User: The target is a lumazine-binding protein from Flavobacteriaceae, possibly a single domain: MKRFSFSLLFFCLTFTISAQNSSEEEAIKKTVETFFEGFHARDSVIMKSVLADGVIVQTIGKAKSGEIKLHQEDIHKVLKGIVSIPLDTDFKEVLHSFEIKIDGAMANAWTPYSLYINEEFSHCGVNNFQLFKENGDWKIIYLIDTRRREGCEEKKLK

The starting binder is a nanobody, numbered sequentially along its chain: QVQLQESGGGLVQPGGSLRLSCAASGFTVSGYIVGWFRQAPGKEREFVAASNWVVGETNYADSVKGRFTISTDNAKNTVYLQMNSLNSGDTAVYYCAARFPIRGTSLSDFDPDYWGQGTQVTVSS

Computed backbone of the complex, before any changes:
């Protein structure tokens, strides 16, 4: 009888730990999804709500010369460009999966993606998000992505 | 159906001027990075000019700075390239191009999403 009581208490502790880890993963996923909600809505206020002050944004892509280059993005210019996308242009970044790793107040989200413009494939790659939990909220502190038109899973939006 | 259709190419004498037009359909250019490339026979396609008018930035290839001017007319959904002081080195097929303005908005590494069919410019005496 005493062994059953300890086993029940141990199972409750493992369930609460598992629920907390699942809860943090869902919160991190929500932060990333809110960023893309703002992106798709052309709403820089929503996008900024999940970006930390001083967020670093970069892109890796192939230059015209064929050279692979790292490009530093100016977040202010990126946000201004997105807000200015004409309303008659549909666009959708589809995240194919989330791989999330958490260490205390630090997290990473690895999200393969495809971008569609007016339902036509544009490019694919991976977003690599670094996040910090600030005052109970996960904020994006660093975003780097790759861009390519070859080696993609799907070229047509269904 | 995204399309870019160039016009205004032709034969011009050295020192002359020509204005290329690029009519866009299937999207609105005002929110895009827009530009021009050219390709001479037997050469790789090369950058000429690009504009991100939303943030007020332009970039030109060194070979055309001061002679060429990119502009847009958002009401006509049209991109222009004014070419002045033309020389034989400017003979090429000229392509209009556009890029969706997410990340990768630097004009020094302009990598277009859409291309026109091209218009021939020939500079000869």

Where do they meet?

Advisor: The binder's CDR3 reaches the target's hydrophobic F39, I85, F91, L115 and I117 and charged D145, R147 and R149. CDR2 lies against the target helix carrying K77 and K80, and CDR1 meets target P86 and D88. All structures and outcomes here are model predictions, untested by experiment.

User: Binder G31 grazes target S84 and P86, while V54 and V55 rest against that helix. Does binding survive G31→K, V54→S and V55→Q intact?

Advisor: No, predicted binding weakens sharply, with no reliable pose. Polar replacements may cover the lysines' carbon chains less well than valines.

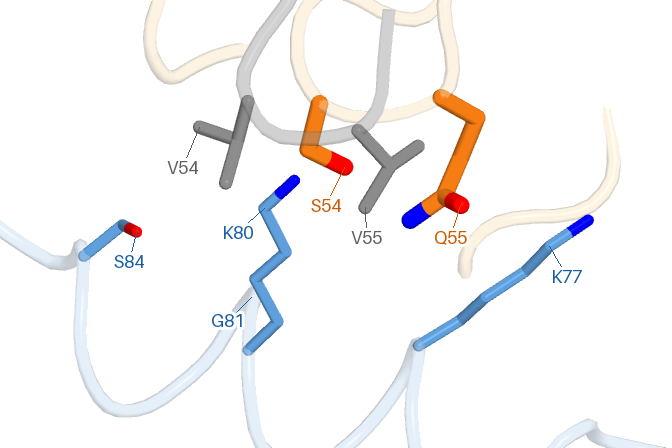
V55→Q and V54→S near target K77, K80 and S84, with old side chains gray, new ones orange and target residues blue. Dashes in these pictures mark polar contacts in a single prediction; the text counts only contacts that most of the models share.

User: Binder S30 brushes target P86, Y32 brushes T89 and I117, and R103 pairs with D145. What happens to affinity with S30→N, Y32→E and R103→Y?

Advisor: Predicted affinity falls steeply, and the binder's placement is uncertain. Losing the salt bridge is one plausible cause.

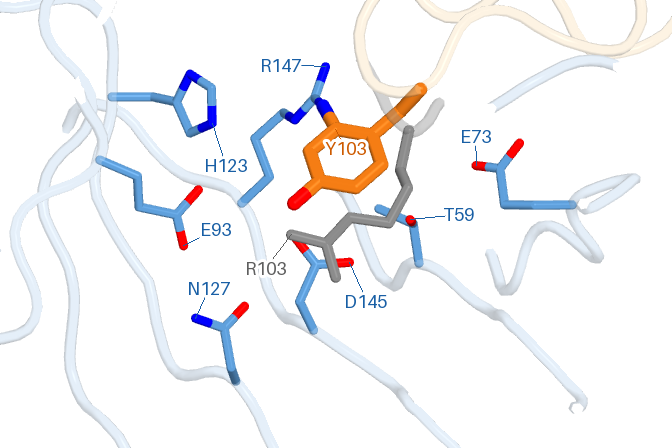
R103→Y near target N127, D145 and R147.

User: Binder S106 and Y114 lightly touch target H71 and I117, respectively. Do S106→R and Y114→R favour binding or disfavour it?

Advisor: They strongly disfavour it in the model. No dependable pose emerges, and such light original contacts don't explain why.

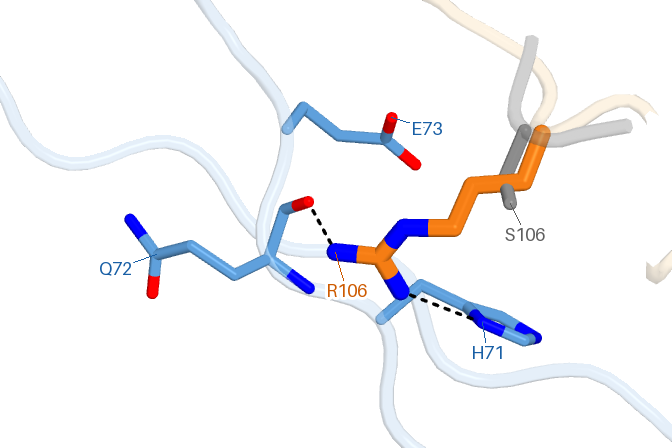
S106→R near target H71, Q72 and E73.

User: Binder G26 skims target N118, V54 meets K80 and S84, and P101 meets I85. With G26→A, V54→I and P101→E, should we expect improvement?

Advisor: No, expect a decline. The pose is unresolved, though a charge beside hydrophobic target I85 could be costly.

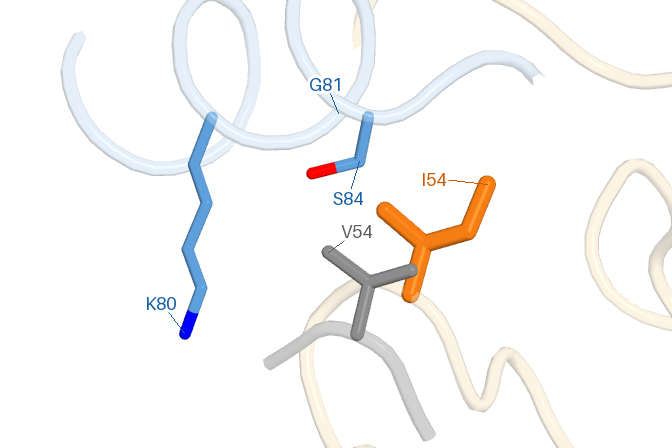
V54→I near target K80, G81 and S84.

User: Binder F100 sits against target I85, T89, F91 and I117, and Y32 and Y114 graze I117. Does a variant with Y32→H, F100→Y and Y114→S outperform the current lead, still the starting design?

Advisor: No, it is predicted to underperform. Y100 keeps target T89 and I117 but loses I85 and F91, while H32 and S114 find no lasting contact. The added hydroxyl may suit this oily patch poorly.

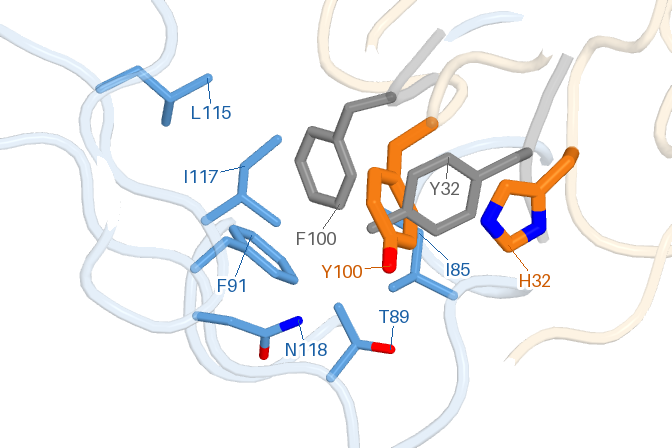
F100→Y and Y32→H near target I85, T89, F91 and I117.

User: Binder R99 lies near target R147, S106 brushes H71, and P112's backbone hydrogen-bonds to R149. Does binding survive R99→Y, S106→T and P112→Q intact?

Advisor: No, modelled binding weakens. The pose shifts, Q112 only skims target R149, and binder T28 leaves P86 and D88. Those losses may outweigh relieving the repulsion between the arginines.

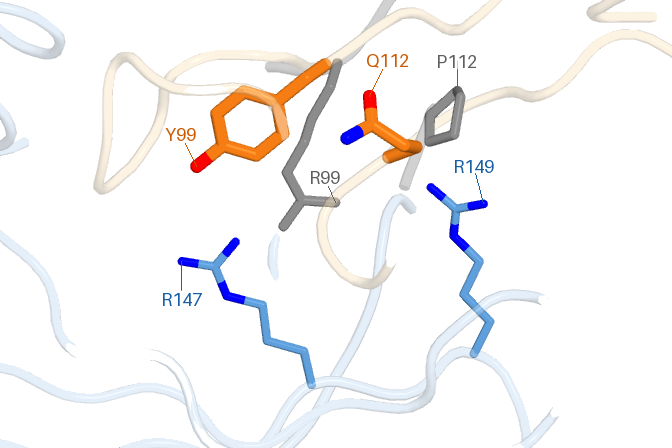
R99→Y and P112→Q near target R147 and R149.

User: Binder R99 neighbours target R147, and F100 and P101 both touch I85. What do R99→V, F100→Y and P101→K do to affinity?

Advisor: Computed affinity drops sharply, with no trustworthy pose. A hydroxyl and a charge beside the hydrophobic patch are possible culprits.

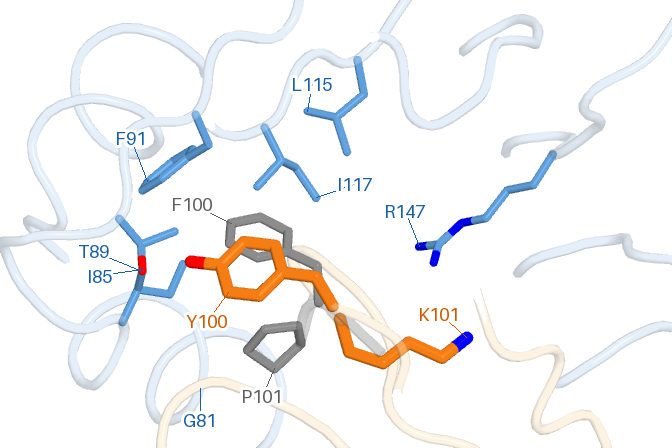
F100→Y and P101→K near target I85, F91 and I117.

User: Binder F27 just reaches target T89, and G31 grazes S84 and P86. Do F27→Y and G31→D favour binding?

Advisor: The prediction is that they disfavour it. The pose is uncertain; perhaps position 31 has little room for a side chain.

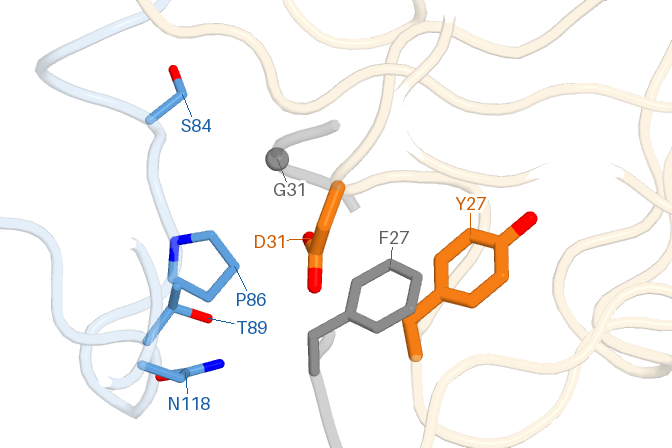
G31→D and F27→Y near target S84, P86 and T89.

User: Binder F100 and P101 contact the hydrophobic patch, and D111 pairs with target R149. Should we expect improvement from F100→L, P101→N and D111→E?

Advisor: Yes, a large improvement is expected, and this becomes the current lead. L100 retains target I85, F91 and I117, and N101 meets G81. E111 keeps the salt bridge and adds a backbone hydrogen bond with target K62, while binder F110 settles against T59, G61 and H71. CDR3 seems better seated, though no single change can be credited.

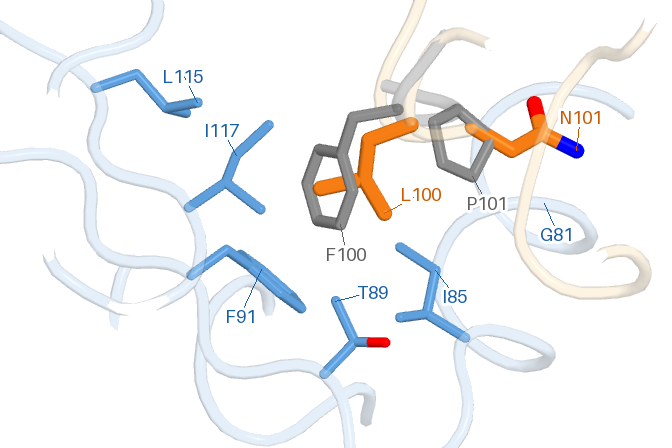
F100→L and P101→N near target G81, I85, F91 and I117.

User: Binder I102 touches target F39 and L115, R103 pairs with D145, and G104's backbone bonds to E73. Does adding I102→V, R103→V and G104→Y outperform the current lead?

Advisor: No, it falls far behind in the predictions, without a credible pose. Shorter side chains probably sacrifice packing and the salt bridge, and tyrosine may crowd the loop.

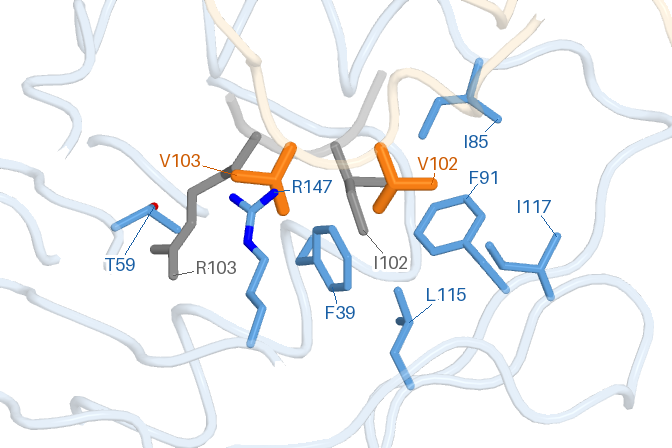
R103→V and I102→V near target F39, L115 and R147.

User: Binder L100 covers target I85, F91 and I117, and D109 hydrogen-bonds to H71. Does binding survive L100→S and D109→N intact?

Advisor: No, predicted binding weakens greatly. S100 only brushes target I117, N109 touches H71 without the bond, and the pose shifts as binder I102 takes over the patch. Serine is probably too small and polar there.

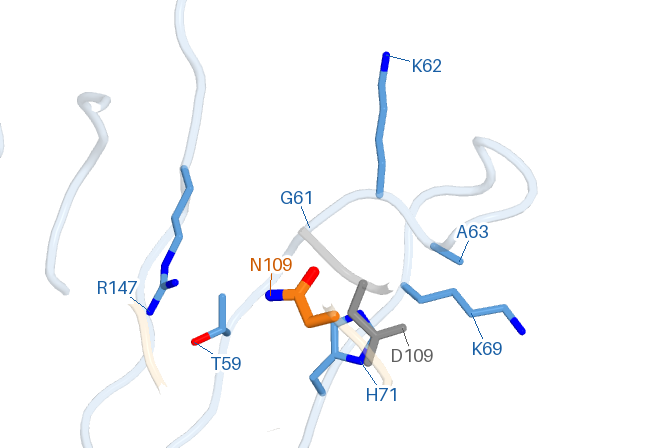
D109→N near target K69 and H71.

User: Binder V55 meets target K77 and K80, R103 pairs with D145, and F110 lies against T59, G61 and H71. What happens to affinity with V55→T, R103→K and F110→A?

Advisor: Modelled affinity falls steeply. K103 forms salt bridges with target E93 and D145, but T55 only grazes K80 and A110 loses contact. Keeping the charge apparently cannot offset the lost packing.

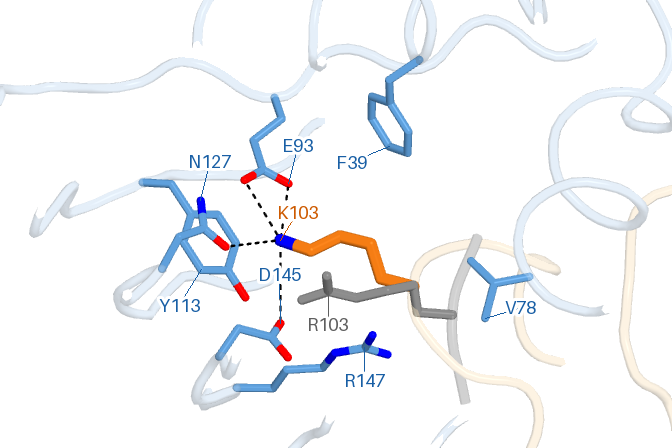
R103→K near target F39, E93 and D145.

User: Binder E57, R103 and D113 pair with target K77, D145 and R149, respectively. Do E57→L, R103→D and D113→L favour binding or disfavour it?

Advisor: They are predicted to disfavour it heavily. Those salt bridges vanish, although L113 still touches target I117. Position 103 now repeats the charge of its former partner, which likely adds to the cost.

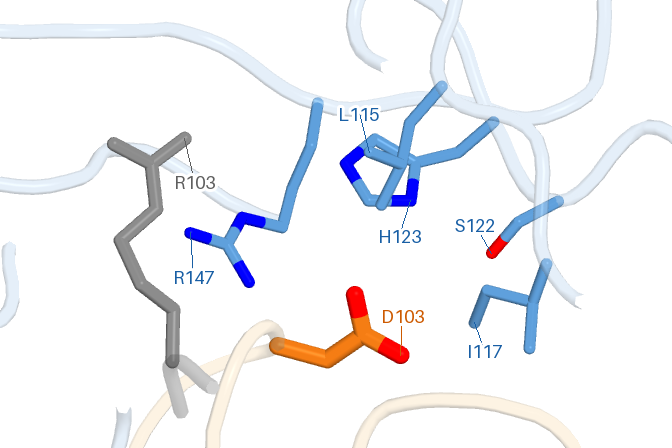
R103→D near target H123 and R147, with the old binder overlaid on the new pose.

User: Binder V55 rests on target K77 and K80, and P112's backbone bonds to R149. Should we expect improvement from V55→D and P112→E?

Advisor: No, expect a steep decline. E112 keeps the backbone bond, but D55 merely skims the lysines. They seem to offer a surface for packing more than a partner for charge at this position.

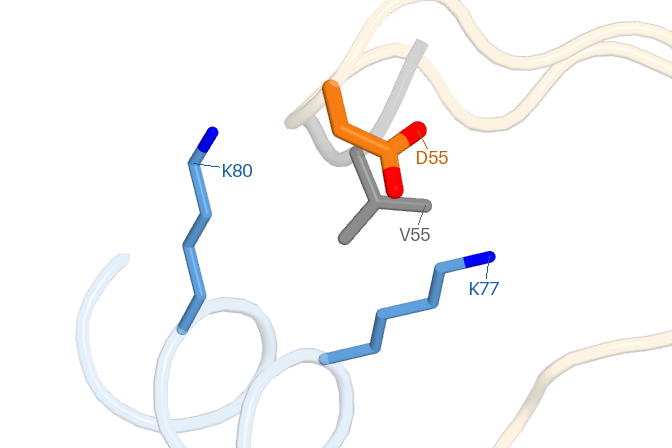
V55→D near target K77 and K80.

User: Binder W53 has no stable contact, R99 sits near target R147, and S108 grazes A63. Does a variant with W53→E, R99→G and S108→K outperform the current lead?

Advisor: Yes, it is predicted to, and it becomes the lead. None of the new residues holds a contact, but binder Y32 gains target P86 and a hydrogen bond to T89, while F110 loses T59. Less repulsion may help, yet earlier variants lacking R99 fare worse, so the cause is uncertain.

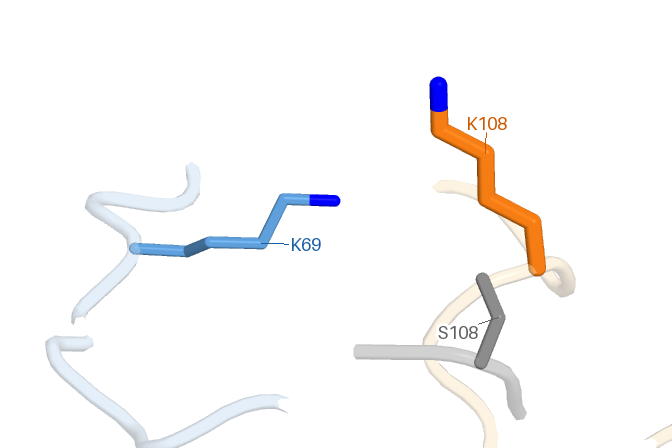
S108→K near target K69.

User: Binder S30 brushes target S84 and P86, and T105 brushes H71 and E73. Does binding survive S30→D and T105→V intact?

Advisor: Yes, and predicted binding improves, so both carry forward. D30 remains peripheral, V105 nestles against target H71 and E73, and binder G104 gains a backbone hydrogen bond with D74. Swapping a hydroxyl for a methyl may let the loop sit closer.

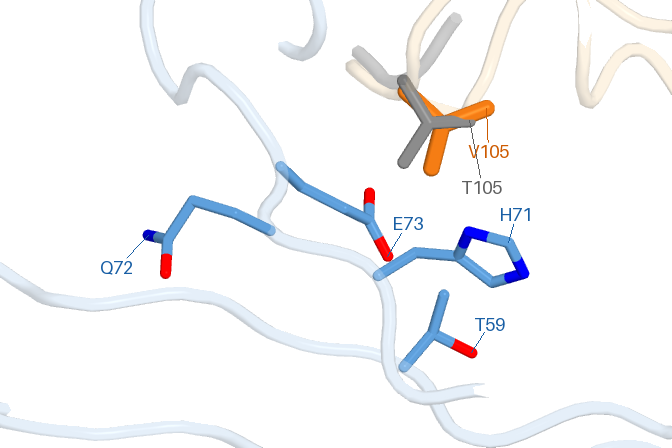
T105→V near target H71, Q72 and E73.

User: Binder G31 grazes target S84 and P86, while D113 touches I117 and hydrogen-bonds to S122. What happens to affinity with G31→S and D113→K?

Advisor: Computed affinity falls sharply, and the binder adopts another pose. S31 skims the target helix, and K113 bonds to T89 instead. Reversing a charge near the target's arginines may dislodge CDR3.

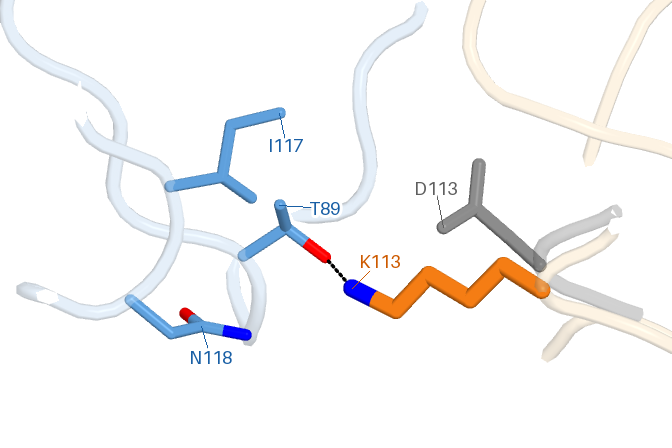
D113→K near target T89, I117 and N118, with the old binder overlaid on the new pose.

User: Which design comes out best?

Advisor: The one combining S30→D, W53→E, R99→G, F100→L, P101→N, T105→V, S108→K and D111→E. It is predicted to bind far better than the start, with a confidently modelled interface: QVQLQESGGGLVQPGGSLRLSCAASGFTVDGYIVGWFRQAPGKEREFVAASNEVVGETNYADSVKGRFTISTDNAKNTVYLQMNSLNSGDTAVYYCAAGLNIRGVSLKDFEPDYWGQGTQVTVSS

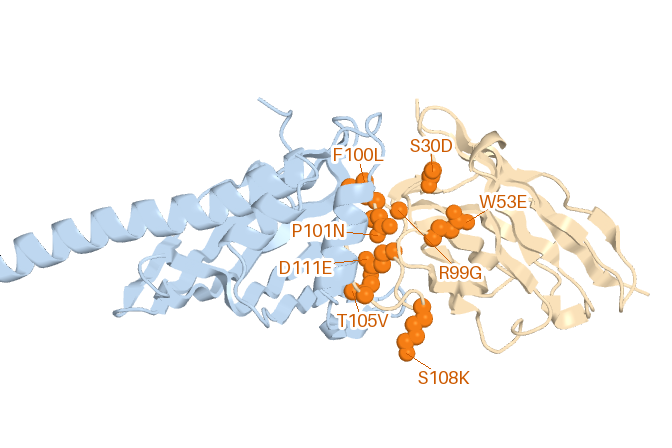
The final complex, target pale blue and binder pale orange, with changed side chains as orange spheres.

User: What does this target want from a binder?

Advisor: The predictions favour hydrophobic side chains at binder positions 100 and 102, with leucine against target I85, F91 and I117 and isoleucine against F39. They also favour valines at 54 and 55 along the helix, and at 105 against target H71 and E73.

The preferred polar contacts in the final model join binder R103 to target E73 and D145, E57 to K77, E111 to R147, D109 to H71 and D113 to S122. Backbone bonds from binder N101 and G104 help seat CDR3, while T28 and Y32 hold the target loop from P86 to T89.

The predictions argue against polar residues at binder 55 or 100, charges at 101, and replacing G31, R103 or D113. Because the changes come in groups, each preference for a single position remains an inference.